User: The target is a DUF2441 domain-containing protein from Bacillaceae, possibly one domain of it: MLLKTFLLLGEEGITDVKKSFSFQTRCMTKLYERVFDKKYKTVDCRQLNFHCGNYPEIKLLECFDGFCQVLVPYNVEEFLKYPDNKKKVEILELLKNSLDFVIREKNWDPDPFQEAYERVKELNYINEFIWDKPKFSPNRKYKAEVICNHDLYDFTLKIVIKDRNGKILHEKEIVSTEPDELIYDRFLGHLQWISDDEIALYEKYSKRYVPVKLSEVL

The starting minibinder is: SDLEFFLELIDKGIEGFEKRIKKFGKKNKKAKAEAKEQLKQLKEAKKILNKILKDEDDDDYDPDKIEKELKKNENELWNALYILMKYIHGIRDD

Backbone model:
């Protein structure tokens, strides 16, 4: 089965502490997933759940139905006190060290994991991407794109409209939501020009959409 | 709405957990009991959301009261999302 998902989960403190850790860590674990080998096969693991909390030692628990549970000693409350730049670096290092343990326990090839680690650093801990593909207007005067930013405290999505020369004519933030793909994935549907004057982003699982009319914004 | 989407996600999670529970053998009694408890927590969160959605459709209901109900049940609703984070990504591969 293909290894696809790496989660850091808060397992100490009150609900708000567990929630904050699990949400804030997702930006870098998701970035790691995006740059990780899409074809990495394992015998028994599609998702690693790293349970971070007050544990005496790092421990690989059972793998069942493709889910592997790992206990990771970590001070979740102290992490939440770090400045934002330190948080992003800390997330990657925590993930790397936790993965190094699993790699040793399962005798996995470390090279794709090291490559993903280095790639996150090369991207300067920025999880920004263009959703799908840029789209030209029917008259080809305009190009629209959806730019997503998955950060510590939010996921944001904006429609950017450019002229033929790449000059930005308009930007509209259309989503700001919790920084987890279970919540934001529904907004990542198709970008489509309705006419030369109107671009829309459709929701993924419904016919709802957010329009931008050029005549109203230019 | 956001609550209707969350309810749909929980429903998919309940279905996934019911299938997952059937895969446990007799040698996995402790893990099966844990999965049954998580399924119970998902069903509890479903009941909470259904009640809030009924109140949201009430013409007399104040939107601020909906926010207060969400806050009062935030532990149960977060715990449901947390269960989904751990298991639904791997369950959805079909």
């Amino acid at each position: 089965m293909l290894l696809k998902t790496f989660l850091l989960l808060g397992e100490e403190g009150i609900t708000d502490v567990k929630k904050s850790f699990s949400f804030q860590t997702r930006c870098m674990t998701k970035l790691y997933e995006r740059v990780f080998d899409k074809k990495y096969k394992t015998v028994d693991c599609r998702q690693l759940n790293f349970h971070c909390g007050n544990y005496p030692e790092i421990k690989l628990l059972e793998c069942f139905d493709g889910f592997c549970q790992v206990l990771v000693p970590y001070n979740v409350e102290e992490f939440l006190k770090y400045p934002d730049n330190k948080k992003k670096v800390e997330i990657l290092e925590l993930l790397k060290n936790s993965l190094d343990f699993v790699i040793r326990e399962k005798n996995w090839d470390p090279d794709p994991f090291q490559e993903a680690y280095e790639r996150v650093k090369e991207l300067n801990y920025i999880n920004e991407f263009i959703w799908d593909k840029p789209k030209f207007s029917p008259n080809r005067k305009y190009k629209a794109e959806v730019i997503c930013n998955h950060d510590l405290y939010d996921f944001t999505l904006k429609i950017v409209i450019k002229d033929r020369n790449g000059k930005i004519l308009h930007e509209k933030e259309i989503v700001s939501t919790e920084p987890d793909e279970l919540i934001y994935d529904r907004f990542l549907g198709h970008l489509q020009w309705i006419s030369d004057d109107e671009i829309a982003l459709y929701e993924k699982y419904s016919k709802r959409y957010v329009p931008v009319k050029l005549s109203e914004v230019l | 709405s956001d609550l209707e989407f969350f309810l749909e996600l929980i429903d998919k999670g309940i279905e996934g957990f019911e299938k997952r529970i059937k895969k446990f053998g007799k040698k996995n009694k402790k893990a099966k009991a844990e999965a049954k408890e998580q399924l119970k927590q998902l069903k509890e969160a479903k009941k909470i959301l259904n009640k809030i959605l009924k109140d949201e459709d009430d013409d007399d209901y104040d939107p601020d009261k909906i926010e207060k109900e969400l806050k009062k049940n935030e532990n149960e609703l977060w715990n449901a999302l947390y269960i989904l984070m751990k298991y639904i990504h791997g369950i959805r591969d079909d």

Model: All structures and outcomes here are computed, with a predicted interface score rather than an experiment deciding each verdict.

User: The first candidate mutates the binder with p.Ser1Asp + p.Phe24Leu + p.Glu74Tyr + p.Lys86Arg. On the target, Ser1 grazes Arg186, Phe24 meets Phe64, Glu74 nears Asp16, and Lys86 contacts Leu9, Gln47 and Asn49. What happens?

Model: It ranks worse than the start. Asp1 pairs with target Arg208, Tyr74 hydrogen-bonds to target Asp16, and Arg86 shifts its packing from target Asn49 to His51. These contacts don't explain the decline.

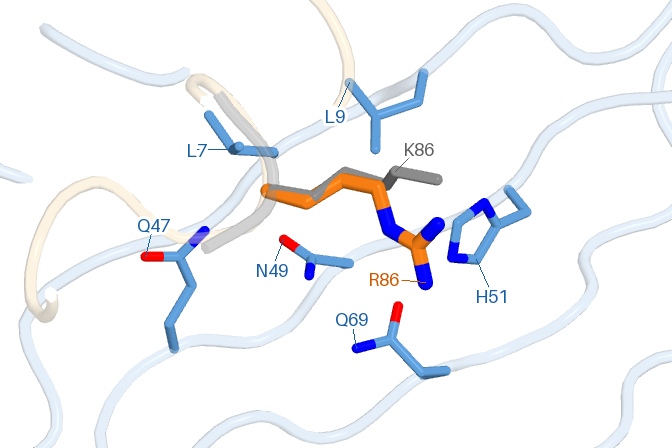
Binder p.Lys86Arg near target Leu9, Gln47, Asn49 and His51, with the old side chain gray, the new orange and target residues blue. In every panel, a dashed line is a polar contact in that particular model; the text goes by what most predictions agree on, which may be fewer bonds.

User: What about p.Phe24Arg + p.Asn75Ser? Phe24 rests on target Phe64, and Asn75 hydrogen-bonds to target Thr15.

Model: The ranking is about level, so the start stays. Both contacts survive. Arg24 gains a salt bridge to target Asp65 while binder Lys23 loses one, probably an even trade.

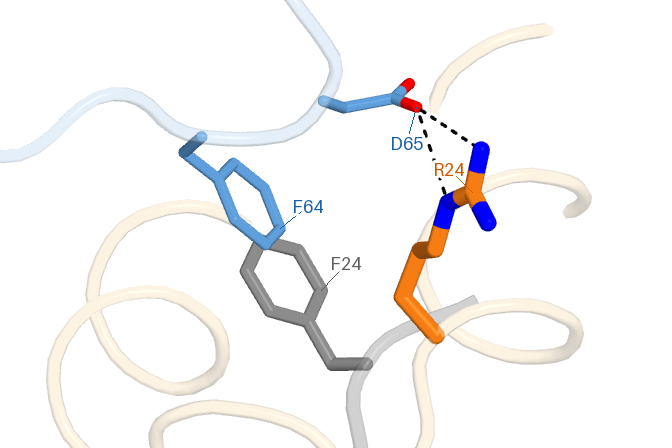
Binder p.Phe24Arg with target Phe64 and Asp65, the old binder overlaid on the new pose.

User: And p.Phe5Glu + p.Arg20Lys + p.Lys23His + p.Asn75Thr? Phe5 lies against target Arg186 and Tyr205, Arg20 and Lys23 against Phe64. Lys23 also pairs with target Asp65, and Asn75 bonds to Thr15.

Model: This is far inferior by the score. Glu5 leaves target Arg186, His23 trades target Asp65 for Glu62, and Thr75 has no steady partner. Losses at separate sites probably add up.

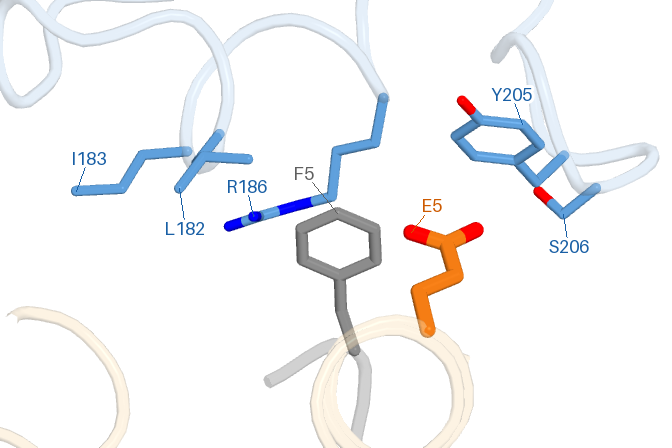
Binder p.Phe5Glu near target Leu182, Arg186 and Tyr205.

User: How about p.Phe5Glu + p.Met85Ala? Phe5 touches target Arg186 and Tyr205; Met85 touches Leu182 and bonds through its backbone to Gln47.

Model: It is computed to be unfavorable. Glu5 retains both neighbors and Ala85 the backbone bond, but alanine no longer reaches target Leu182. Reduced nonpolar burial at either position may be responsible.

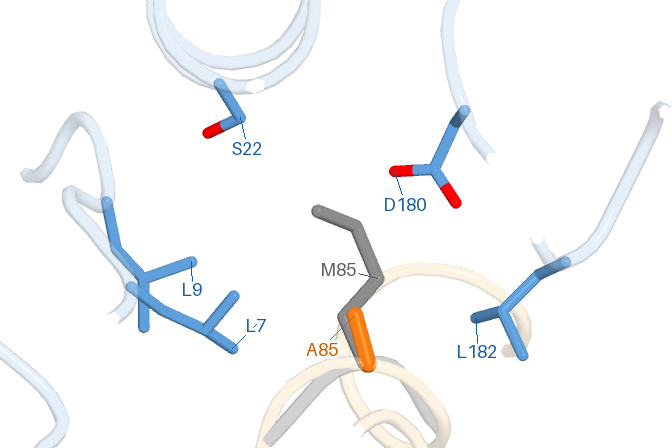
Binder p.Met85Ala near target Leu9, Ser22 and Leu182.

User: Take p.Phe5His + p.Glu8Met, in the first helix. Phe5 sits against target Arg186 and Tyr205, while Glu8 has no lasting contact.

Model: This ranks better and becomes the best design so far. His5 keeps both neighbors and adds a hydrogen bond to the backbone of target Leu182, while Met8 covers target Tyr205. A polar ring and added nonpolar contact could each help.

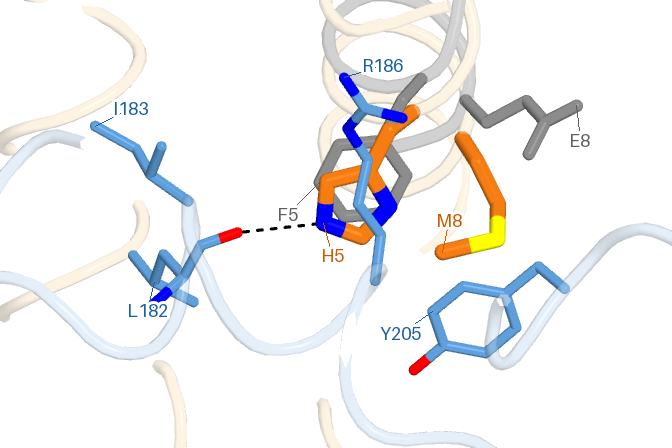
Binder p.Phe5His + p.Glu8Met with target Leu182, Ile183, Arg186 and Tyr205.

User: From there, p.Asp2Leu + p.Tyr82Arg? Asp2 pairs with target Arg186; Tyr82 lies on Leu9 and hydrogen-bonds to Gly10 and Glu11.

Model: The score hardly moves, and neither is kept. Leu2 leans on target Arg186, and Arg82 forms a salt bridge with target Glu11, perhaps offsetting the one lost.

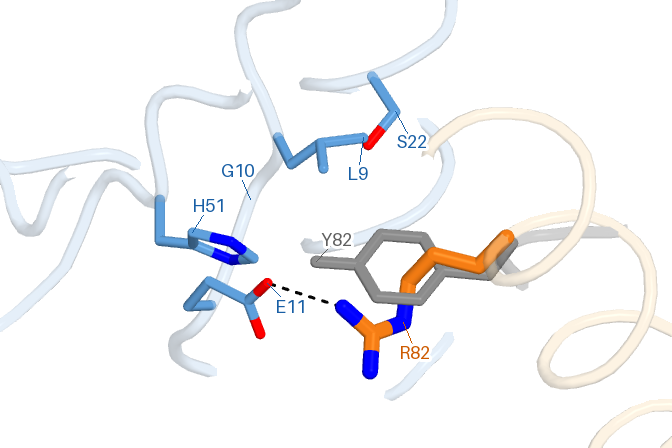
Binder p.Tyr82Arg near target Leu9, Gly10 and Glu11.

User: What of p.His5Phe + p.Leu9Phe? His5 bonds to the backbone of target Leu182, which binder Leu9 also touches.

Model: Affinity is expected to fall. Both phenylalanines make nonpolar contacts, but the hydrogen bond disappears. That supports histidine at position 5, though extra bulk at 9 could also hurt.

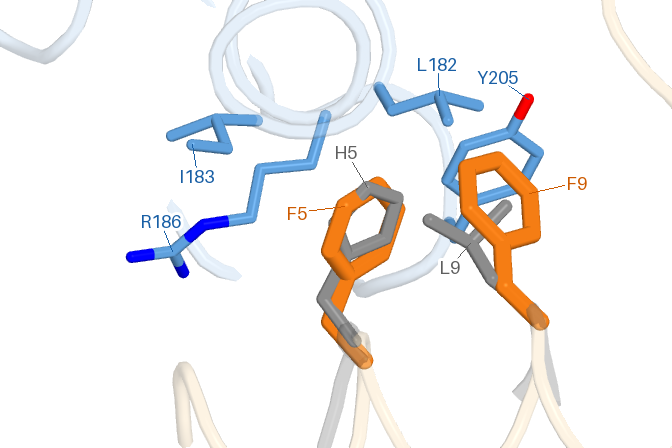
Binder p.His5Phe + p.Leu9Phe with target Leu182, Arg186 and Tyr205.

User: At the termini, p.Ser1Gln + p.Asp94Tyr? Ser1 brushes target Arg186 and Arg208, and Asp94 brushes Lys4.

Model: It is computed to be neutral and is dropped. Gln1 only skims the target and Tyr94 finds no steady partner, suggesting these ends contribute little.

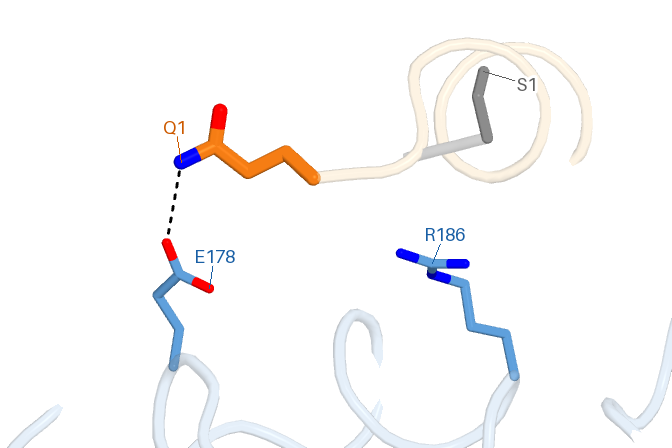
Binder p.Ser1Gln near target Glu178 and Arg186, the old binder overlaid on the new pose.

User: And p.Ser1Phe + p.Leu84Arg? Ser1 is marginal, and Leu84 just reaches target Leu182.

Model: It ranks about the same and is not kept. Phe1 makes no lasting contact and Arg84 stays peripheral. Binder His5 loses its backbone bond while binder Asp2 gains a salt bridge to target Arg208, so that bond may be replaceable.

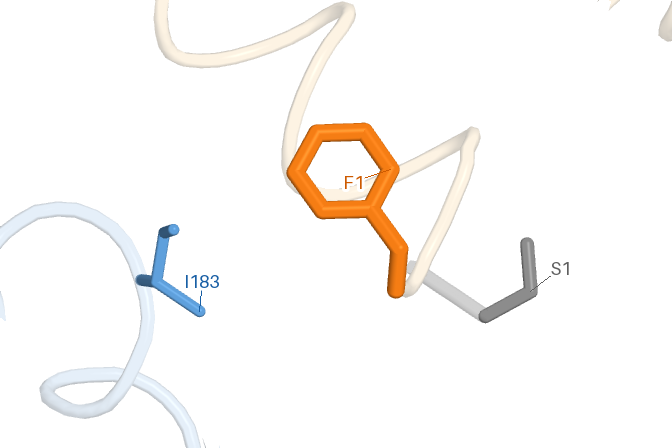
Binder p.Ser1Phe near target Ile183, the old binder overlaid on the new pose.

User: What about p.Met8Phe + p.Tyr82Phe? Met8 covers target Tyr205, and Tyr82 hydrogen-bonds to Gly10 and Glu11.

Model: The score is essentially unchanged, so neither carries forward. Phe8 still covers target Tyr205, and Phe82 lies on target Leu9 and Glu11 without hydrogen bonds. The tyrosine hydroxyl looks dispensable.

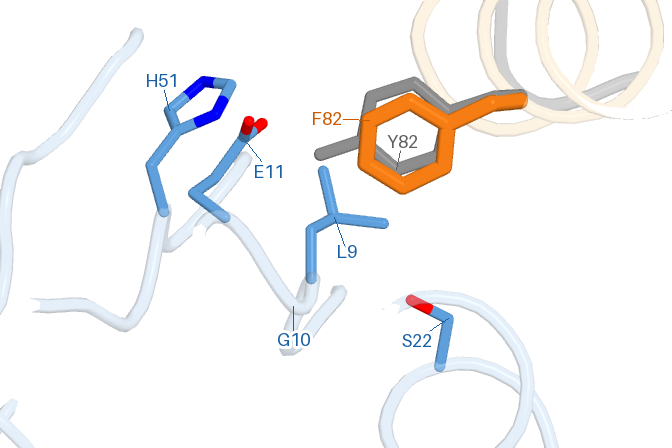
Binder p.Tyr82Phe near target Leu9, Gly10 and Glu11.

User: Consider p.His5Lys + p.Phe24Arg + p.Asn28Glu + p.Leu81Pro. On the target, His5 bonds to Leu182, Phe24 meets Phe64, Asn28 bonds to Glu62, and Leu81 touches Phe23 and Leu182.

Model: This is computed to be strongly unfavorable, and the binder cannot be placed reliably. Proline probably disrupts the third helix, and Glu28 could repel target Glu62, but neither is tested alone.

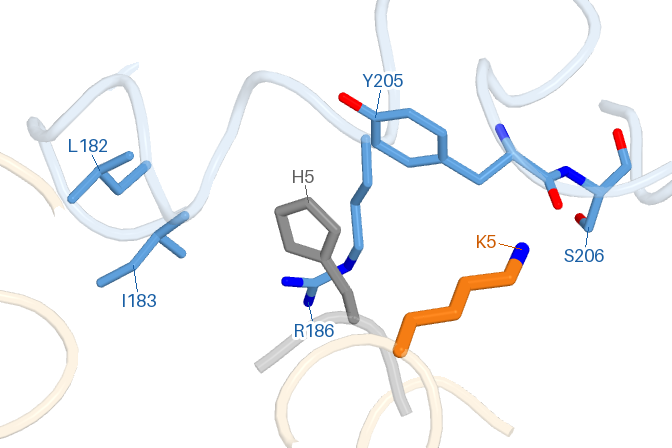
Binder p.His5Lys with target Leu182, Arg186 and Tyr205.

User: And p.Lys23Val + p.Glu74Lys? Lys23 lies on target Phe64 and pairs with Asp65; Glu74 has no steady partner.

Model: It ranks far worse. The binder adopts a different pose, with Val23 on target Pro56 and Leu71. Losing lysine's reach and charge may matter, although the earlier candidate with Arg24 tolerates losing that salt bridge, and Lys74 could contribute.

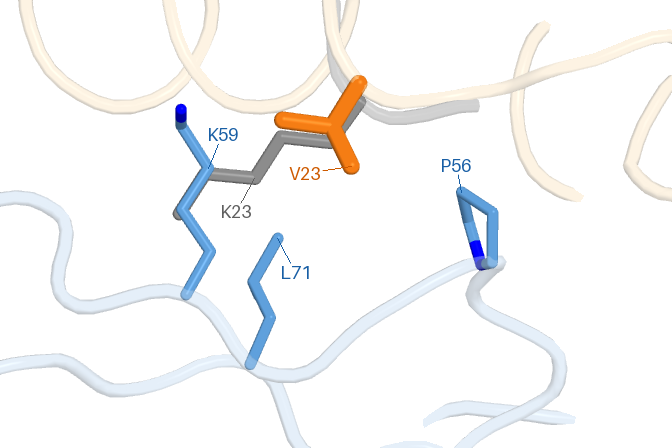
Binder p.Lys23Val with target Pro56, Lys59 and Leu71, the old binder overlaid on the new pose.

User: How does p.Tyr82Trp + p.Asp94Glu fare? Tyr82 contacts target Leu9, Gly10 and Glu11, and Asp94 grazes Lys4.

Model: It is comparable by the score and is set aside. Trp82 covers the same stretch and Glu94 pairs with target Lys4. Position 82 appears permissive, and an exposed terminal salt bridge may be worth little.

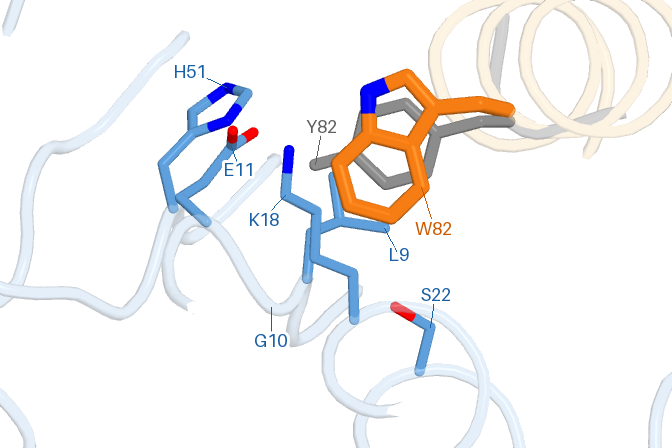
Binder p.Tyr82Trp near target Leu9, Gly10 and Glu11.

User: What about p.Leu9Phe + p.Phe24Tyr + p.Glu74Ile + p.Leu81Glu? Leu9 and Leu81 touch target Leu182, Leu81 also Phe23. Phe24 meets target Phe64, and Glu74 is free.

Model: The combination is expected to reduce affinity. Glu81 leaves target Phe23 and sits near Asp180, putting a negative charge beside another at a largely nonpolar site. That is a likely cause, though Phe9, now also touching target Asp185, again appears in a poorer candidate.

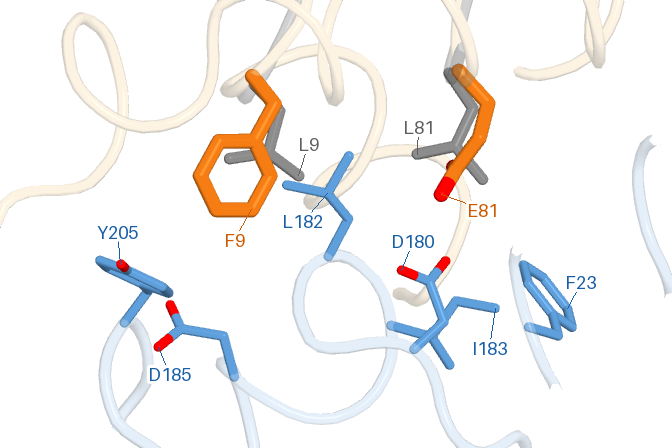
Binder p.Leu81Glu + p.Leu9Phe near target Phe23, Asp180, Leu182 and Asp185.

User: And p.Ser1Gln + p.Trp78Gln? Ser1 is peripheral, while Trp78 spans target Thr15, Lys19, Ser22 and Phe23.

Model: This is inferior by the score. Gln78 reaches only target Thr15, and binder Leu81 loses its packing too. Since Gln1 is tolerated earlier, removing the broad ring from the target helix is the likely cause.

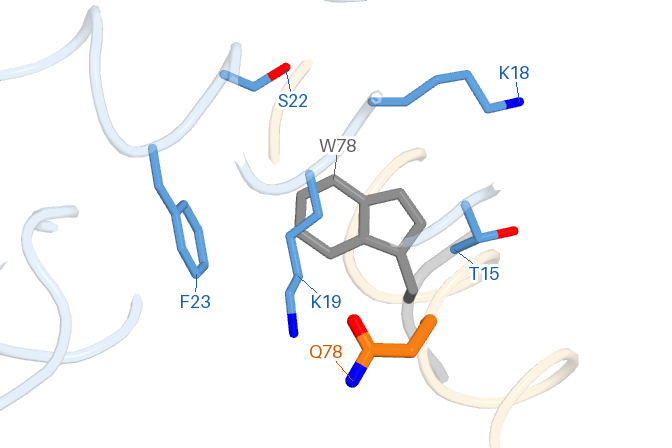
Binder p.Trp78Gln with target Thr15, Lys19, Ser22 and Phe23.

User: What of p.Asn28His + p.His89Ser? Asn28 hydrogen-bonds to target Glu62, and His89 lies against Lys4, Arg46 and Gln47.

Model: It is computed to be favorable, giving a new best design so far. His28 keeps the bond and adds contact with target Phe64. Ser89 hydrogen-bonds to target Thr5 and Gln47, perhaps because a small hydroxyl fits closer to these strands. Either mutation could drive the gain.

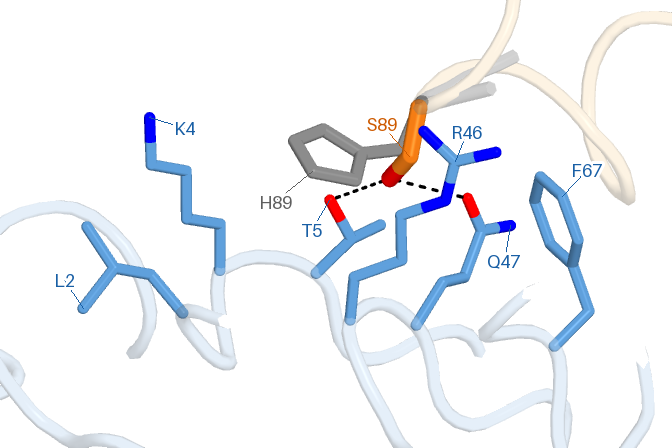
Binder p.His89Ser near target Thr5, Arg46, Gln47 and Phe67.

User: Building on that, p.Lys86Val + p.Arg92Leu? Lys86 touches target Leu9 and bonds through its backbone to Gln47 and Asn49. Arg92 sits near the like-charged target Lys30.

Model: No real change in affinity is expected, and both are dropped. Val86 keeps the backbone bonds, which need no particular side chain, but loses packing. Leu92 may compensate by settling on target Glu181, Leu182 and Asp185.

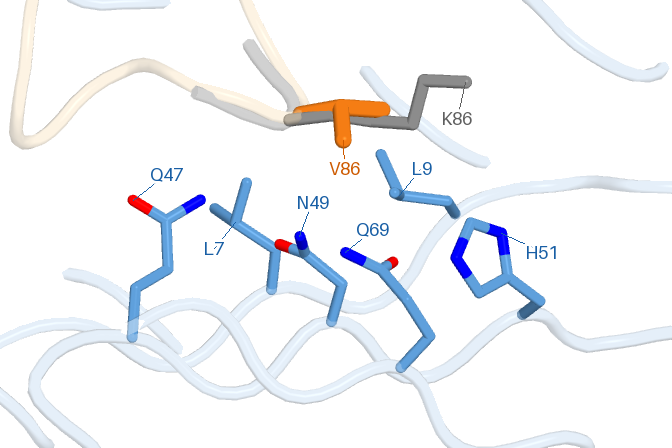
Binder p.Lys86Val near target Leu9, Gln47 and Asn49.

User: And p.Leu81Phe + p.Tyr82His + p.Lys86Val + p.Ile88Ser, all in the third helix? On the target, Leu81 touches Phe23 and Leu182, Tyr82 spans Leu9 to Glu11, Lys86 meets Leu9, Gln47 and Asn49, and Ile88 touches Glu181 and Leu182.

Model: This is superior by the score, and all are kept. Phe81 extends to target Asp180 and Ile183, and Ser88 adds a hydrogen bond to target Gln47. His82 still bonds to target Glu11, and Val86 keeps its backbone bonds. Earlier neutral results at 82 and 86 point toward Phe81 or Ser88, but neither is isolated.

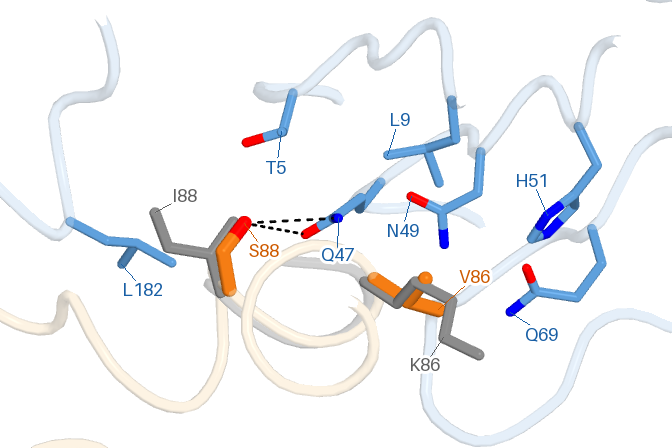
Binder p.Lys86Val + p.Ile88Ser near target Gln47, Asn49 and Leu182.

User: Which design is best overall, and what does this target want?

Model: That last candidate, which ranks far better than the start and has a confidently predicted interface: SDLEHFLMLIDKGIEGFEKRIKKFGKKHKKAKAEAKEQLKQLKEAKKILNKILKDEDDDDYDPDKIEKELKKNENELWNAFHILMVYSSGIRDD

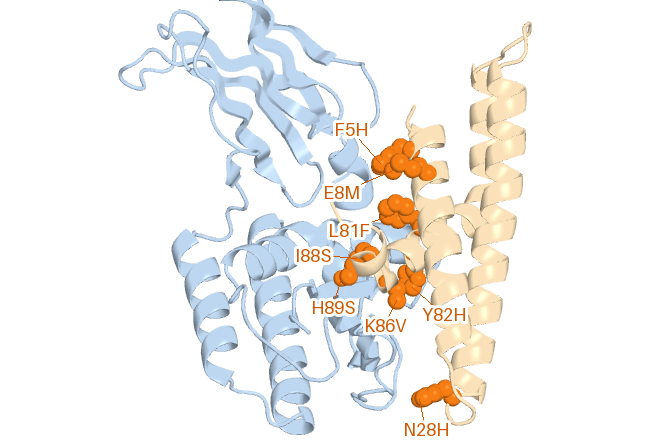
The final complex, target pale blue and binder pale orange, with side chains differing from the start as orange spheres.

The predictions favor a third helix with large aromatics, Trp78 and Phe81, around target Phe23 and Leu182, followed by Met85. Beyond them, they favor backbone bonds to target Gln47 and Asn49, with small hydroxyl side chains at 88 and 89. In the first helix, they favor His5 and a nonpolar residue at 8 against target Tyr205, and the long, positive Lys23 beside target Phe64 and Asp65. Binder position 82 and the termini are tolerant.

Mutations are always combined, so individual blame is uncertain, but the predictions disfavor shrinking binder residues 23, 78 or 85, acid at 5 or 81, proline at 81, and phenylalanine at 9.